Nanobody design against a Verrucomicrobiota HMA domain-containing protein

The target is an HMA domain-containing protein from Verrucomicrobiota: MKHHGFDELDLMIPELHDPEQEARAGAALRGISGIESVRFVTGGALVTYRADSVSKDEICHTLRQAGFRASTFQDSFSGATGVSSD

The starting nanobody, numbered sequentially along the chain, is: QVQLQESGGGLVQPGGSLRLSCAASGFTSSLPEMGWFRQAPGKEREFVAASDWGGIDTNYADSVKGRFTISTDNAKNTVYLQMNSLNSGDTAVYYCAASDEWSPKPWRRSKKEYWGQGTQVTVSS

Predicted complex (target, then binder):
Amino acid sequence: MKHHGFDELDLMIPELHDPEQEARAGAALRGISGIESVRFVTGGALVTYRADSVSKDEICHTLRQAGFRASTFQDSFSGATGVSSD
Amino acid sequence: QVQLQESGGGLVQPGGSLRLSCAASGFTSSLPEMGWFRQAPGKEREFVAASDWGGIDTNYADSVKGRFTISTDNAKNTVYLQMNSLNSGDTAVYYCAASDEWSPKPWRRSKKEYWGQGTQVTVSS
């Protein structure tokens, strides 16, 4: 019964360590069509999204425009993909 | 286990005020959405108000706008509902609710909701 068009994006976001920062991140993401939900953890977030509506690059860009240092574990480890050139 | 404990309900005259409290405990992950729902006898549970813990994104049902105010105290992990100008239509069991997921459309597709046991509010002269 569930749709299979959802992907998950696991983000490292060092600023996410209190409810105010989580609320700011949520407010930034509210403008994106295709976000299903977010589970916040200390220093990160697991974003569930519709891959046919929004890309992970767009999600990360939106968070960065709001002042968060959003990255995937792949970006932090690999570096060579050239995705994150902050 | 997430536990939500409501308090502050009671009997009040029309036009009166009450303040409900909901203390949250036992959570291991963030609870980015907190809210209040109510259920009158023979009716479906209905949304009343919701807030994040930062107080940035608050929402109210149309029937309570201007009369009810949701607020938070992060130090006590407590959410409040100030209810003013109460009328007989506000008589219900009020439930505190929490979600461990943030959603752009609050409470629409919450998958992990936690509920208190409820506190009775009765508006009667």

All structures and binding effects described here are computed, not measured.

The first step changes the binder's Glu101 to Leu, in CDR3. In silico, this should raise affinity for the target. Glu101 hydrogen-bonds to the target's Ser37 and forms a salt bridge with its Arg39, both on a strand. Leucine gives these up and rests against Arg39, while the binder's Ser30 loses contact with the target's Phe40. Arginine has a long aliphatic stem, which may favor a nonpolar neighbor here. The Leu101 design becomes the template.

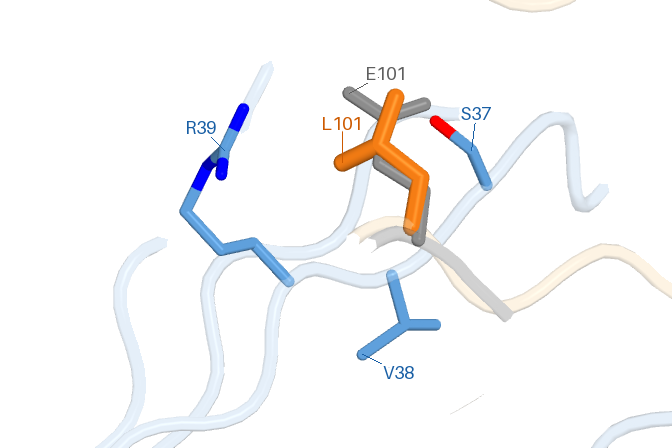
Glu101 to Leu beside Ser37, Val38 and Arg39, with the old side chain gray, the new one orange and target residues blue. Only one of the repeated predictions is pictured each time, with dashes for its possible hydrogen bonds; some don't hold up in repeat predictions, and the text doesn't count them.

Next is Leu31 to Ile, in CDR1. The predicted result is a setback. Leu31 has no steady contact with the target, whereas isoleucine reaches the target's helical Pro19. That added contact does not explain the decline, and Leu31 stays.

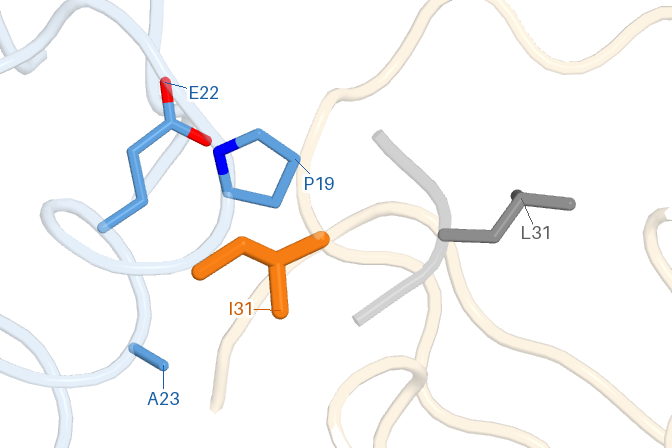
Leu31 to Ile near the target's Pro19, Glu22 and Ala23, with the old binder laid onto the new pose.

Changing Leu101 to Gly pushes predicted binding sharply downward. Leucine lies against the target's Arg39, but with glycine the binder has no reliable placement. Removing the side chain probably costs that packing and loosens CDR3, so the template keeps leucine.

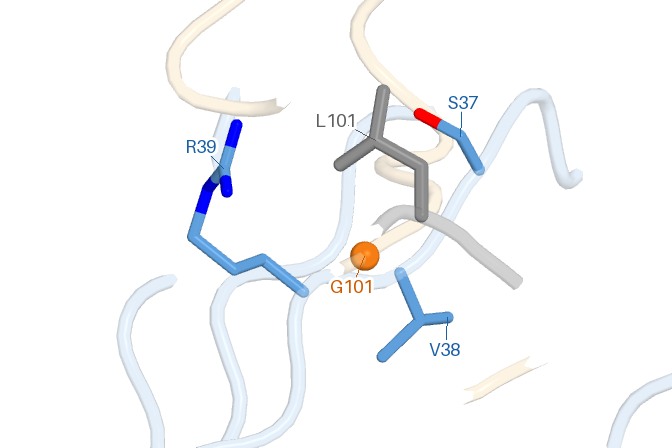
Leu101 to Gly, overlaid on the earlier pose, with the target's Ser37, Val38 and Arg39.

The next step pairs Ser99 to Thr with Ser110 to Lys, both in CDR3. In silico, the pair should lower affinity greatly. Neither serine touches the target consistently, and the variant cannot be docked with confidence, so the contacts give no explanation and single out neither substitution. Both are dropped.

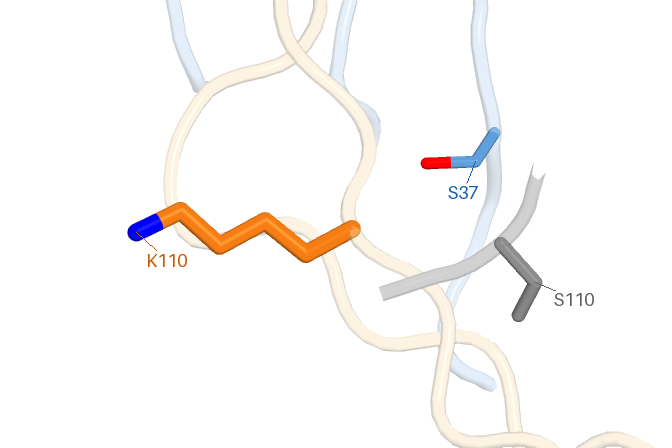
Ser110 to Lys, overlaid on the earlier pose, with the target's Ser37.

For Pro104 to Lys, in CDR3, the prediction is a large setback. Pro104 sits against the target's Arg30 and Ile35, and its backbone hydrogen-bonds to that arginine. With lysine, no dependable complex emerges. Proline's ring may hold the loop in shape, and a positive charge beside the arginine could add to the cost. Proline stays.

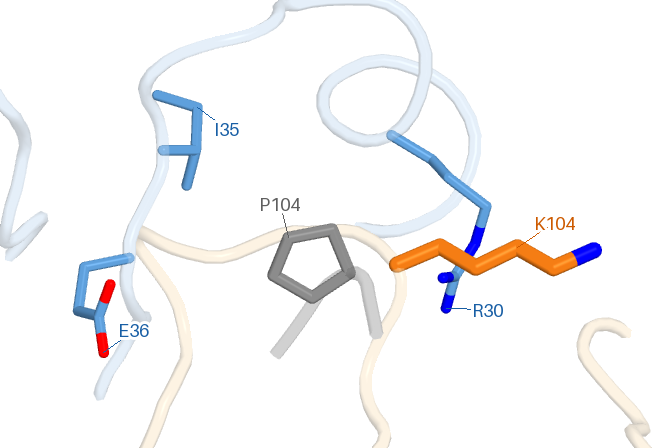
Pro104 to Lys, overlaid on the earlier pose, with the target's Arg30, Ile35 and Glu36.

Together, Ser30 to Asp in CDR1 and Asp100 to Asn in CDR3 push computed binding far downward. In the template, Ser30 hydrogen-bonds to the target's Glu22 and Asp100 forms a salt bridge with its Arg39. The variant's position is uncertain. Either placing an acid beside Glu22 or neutralizing the partner of Arg39 could be responsible, and neither change is kept.

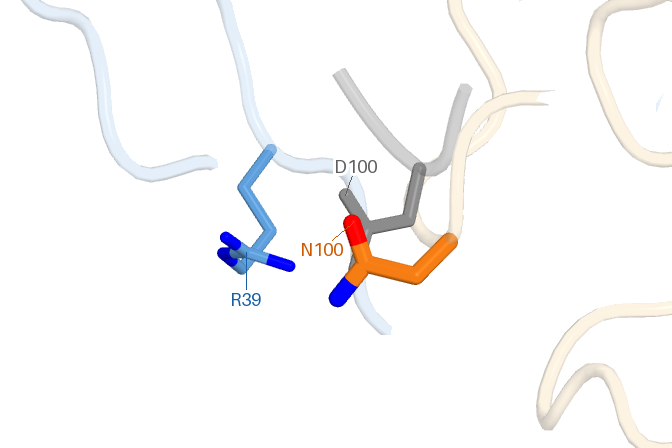
Asp100 to Asn, overlaid on the earlier pose, with the target's Arg39.

Asp57 to Glu, in CDR2, comes with Pro104 to Ser. In silico, these should weaken binding substantially. Both original residues engage the target's Arg30, Asp57 through a salt bridge, and the variant finds no convincing pose. A second poor result without Pro104 fits a need for its rigidity, although the longer acid at 57 may also contribute. The template is unchanged.

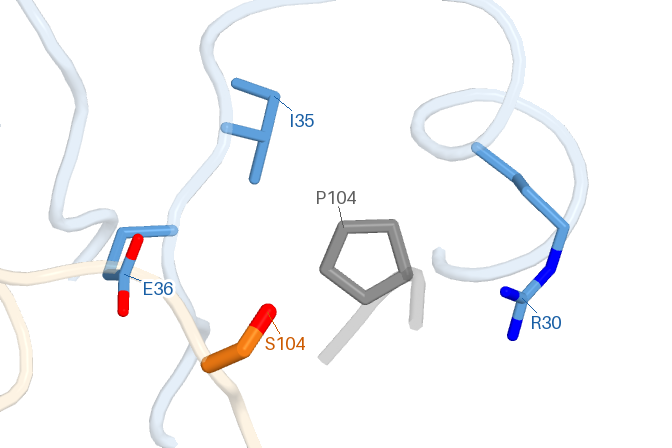
Pro104 to Ser, overlaid on the earlier pose, with the target's Arg30, Ile35 and Glu36.

The following step is Gly54 to Val, in CDR2. In summary, it is a predicted improvement. Glycine only grazes the target's Ala23, while valine packs against Glu20 on the same helix. A compact nonpolar side chain plausibly fills space along the glutamate's carbon stem. Val54 joins Leu101 in the template.

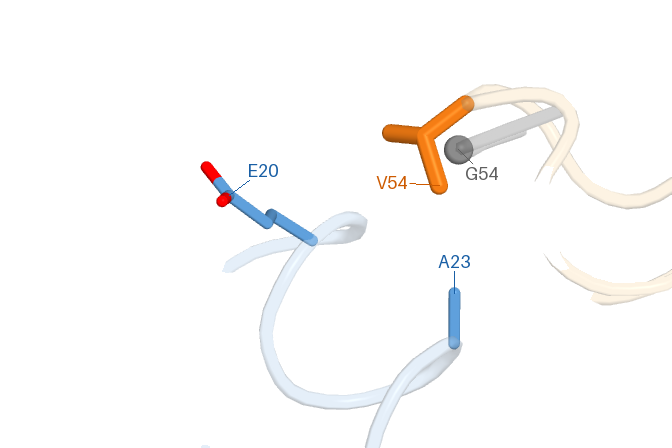
Gly54 to Val beside the target's Glu20 and Ala23.

On its own, Ser110 to Lys drives predicted binding steeply down. Ser110 now brushes the target's Glu36, so lysine might seem a natural partner, yet the variant has no trustworthy pose. This substitution could account for the earlier result with Thr99. The contacts do not show why, though the loop may need a small residue here. Serine remains.

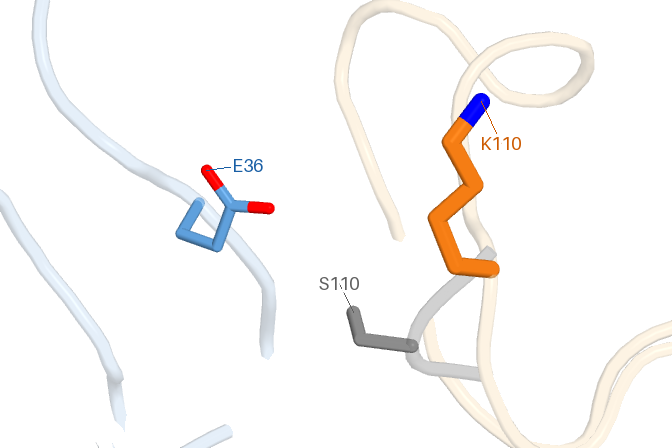
Ser110 to Lys near the target's Glu36.

In silico, Asn59 to Tyr, in CDR2, should lower affinity markedly. Both side chains make only glancing contact with the target's Arg30, and the differences lie elsewhere. The binder's Asp52 trades its contact with the target's Ala23 for a salt bridge to that arginine, and Trp53 moves against Ala23. Meanwhile Pro32 leaves the target's Phe40 and Val54 leaves Glu20. The bulky ring may shift the binder at the expense of this packing, and it is not kept.

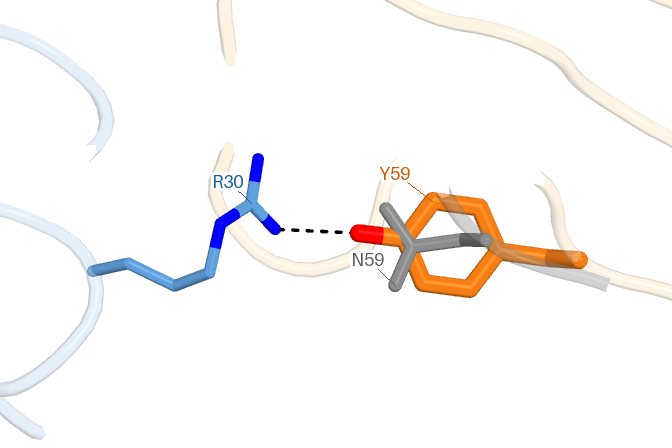
Asn59 to Tyr beside the target's Arg30.

For Asp52 to Glu in CDR2 with Ser103 to Thr in CDR3, the computed outcome is a major setback. Asp52 rests on the target's Ala23, whereas glutamate forms a salt bridge with its Arg30. Ser103 hydrogen-bonds to the backbone of the target's Glu36, while threonine just skims Arg30, Glu36 and Ser37. The binder's Trp53 gains contacts with Glu22, Ala23 and Phe40, but Pro32 again loses Phe40. The new contacts apparently do not repay the losses. The two effects cannot be separated, and the template stands.

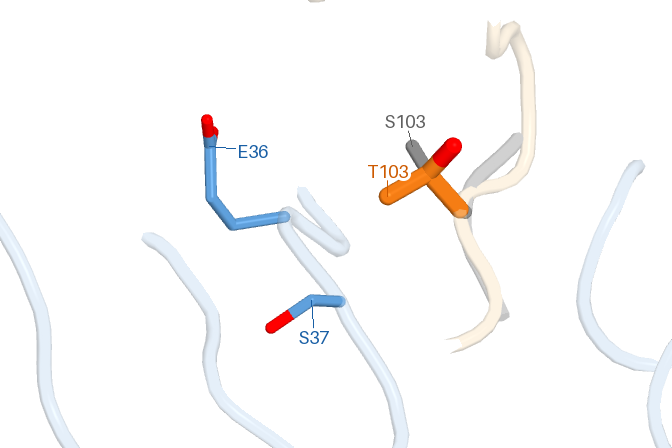
Ser103 to Thr beside the target's Glu36 and Ser37.

Changing Val54 to Asn pushes modelled binding strongly downward. Asparagine settles on the target's Ala23 instead of Glu20, and the binder's Ile56 loses its own contact with Ala23. A polar amide seems a poor replacement for the packing of two nonpolar side chains. Valine is retained.

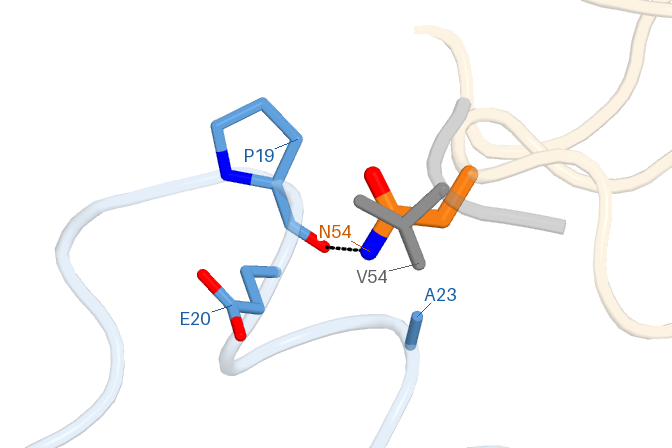
Val54 to Asn beside the target's Pro19, Glu20 and Ala23.

The next step combines Asp100 to Ser with Ser103 to Leu. In silico, affinity should fall considerably. The new side chains can supply neither the salt bridge to the target's Arg39 nor the hydrogen bond to its Glu36 backbone, and the complex is no longer modelled with confidence. Both variants lacking Asp100 fare badly, which suggests that its charge matters, but each carries a second change. This pair is discarded.

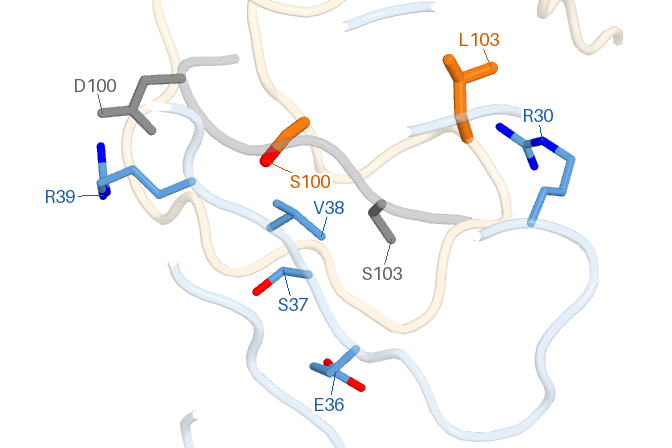
Ser103 to Leu and Asp100 to Ser, overlaid on the earlier pose, with the target's Arg30 and Glu36 through Arg39.

The forecast for Pro32 to Ala, in CDR1, is a setback. Proline lies against the target's Phe40, while alanine makes no lasting contact. The binder's Ser30 also loses its hydrogen bond to Glu22, although Val54 picks up the target's Pro19. Proline probably both covers the aromatic ring and steadies CDR1, and it stays.

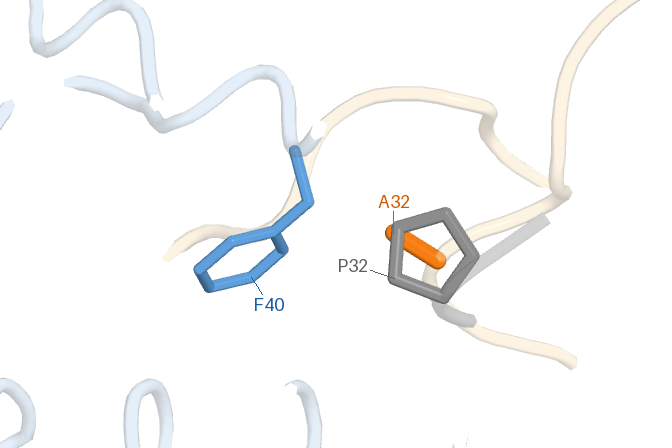
Pro32 to Ala beside the target's Phe40.

Ser103 to Thr together with Lys111 to Phe, both in CDR3, pushes predicted binding upward. Threonine again exchanges the hydrogen bond to the target's Glu36 backbone for faint contacts. Lys111 has no steady partner, but phenylalanine packs against Glu36. That new surface is a plausible source of the gain, though neither substitution is tested alone. Thr103 is tolerated here, which casts suspicion on Glu52 in the earlier pair. Both substitutions enter the template.

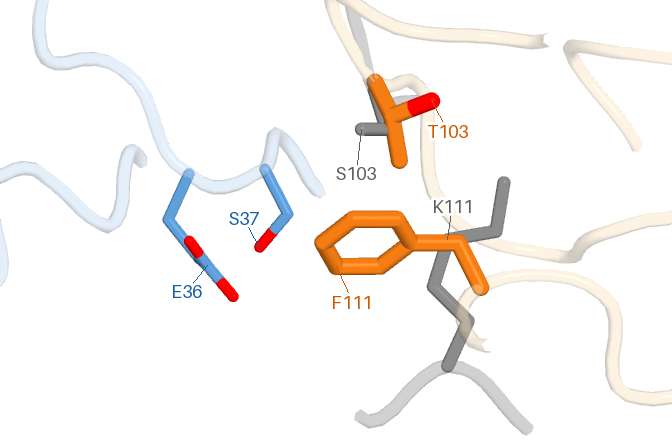
Ser103 to Thr and Lys111 to Phe beside the target's Glu36 and Ser37.

Another step joins Ser30 to Arg with Glu33 to Asp, both in CDR1. In silico, this should reduce affinity by a wide margin. The new arginine turns serine's hydrogen bond with the target's Glu22 into a salt bridge. However, Glu33 has a salt bridge with the target's Arg30 that the shorter aspartate does not keep, and the binder's Pro32 loses Phe40. The losses appear to outweigh the gain, with neither substitution isolated. Both are left out.

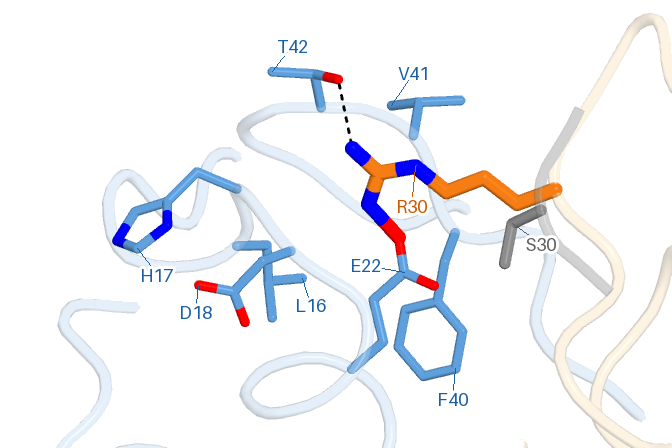
The binder's Ser30 to Arg, with nearby target residues including Asp18, Glu22 and Phe40.

The best design overall carries Gly54 to Val, Glu101 to Leu, Ser103 to Thr and Lys111 to Phe. It is predicted to bind far better than the starting nanobody, with moderate confidence in the modelled interface.

Its sequence is: QVQLQESGGGLVQPGGSLRLSCAASGFTSSLPEMGWFRQAPGKEREFVAASDWVGIDTNYADSVKGRFTISTDNAKNTVYLQMNSLNSGDTAVYYCAASDLWTPKPWRRSFKEYWGQGTQVTVSS

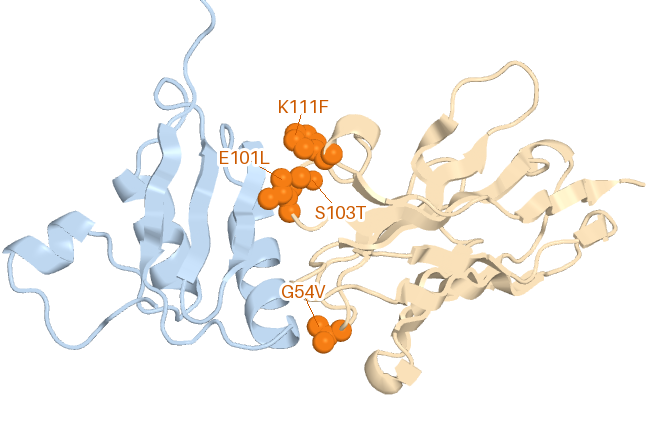
The final complex, with the target pale blue, the binder pale orange and side chains that differ from the start as orange spheres.

The predictions favor a binder that spans the target's helix and neighboring strand. At the center, the binder's Trp102, never varied here, packs against Gly26, Leu29, Arg30, Val38 and Phe40 and makes a backbone hydrogen bond with Val38. Around it, acids meet the target's arginines: Glu33 and Asp57 pair with Arg30, and Asp100 with Arg39. Prolines at binder positions 32 and 104 cover the target's Phe40 and Ile35, and Ser30 offers a small hydrogen-bonding partner to Glu22.

The predicted gains all come with nonpolar side chains laid against charged target residues: Val54 on Glu20, Leu101 on Arg39 and, alongside Thr103, Phe111 on Glu36. The binder's Asp52 and Ile56 complete the packing at Ala23. The models disfavor replacing either proline, as well as isoleucine at 31, asparagine at 54, tyrosine at 59, glycine at 101 and lysine at 110. They also argue against adding salt bridges at the cost of existing packing, since each variant that gains one while Pro32 leaves Phe40 is predicted to bind far worse.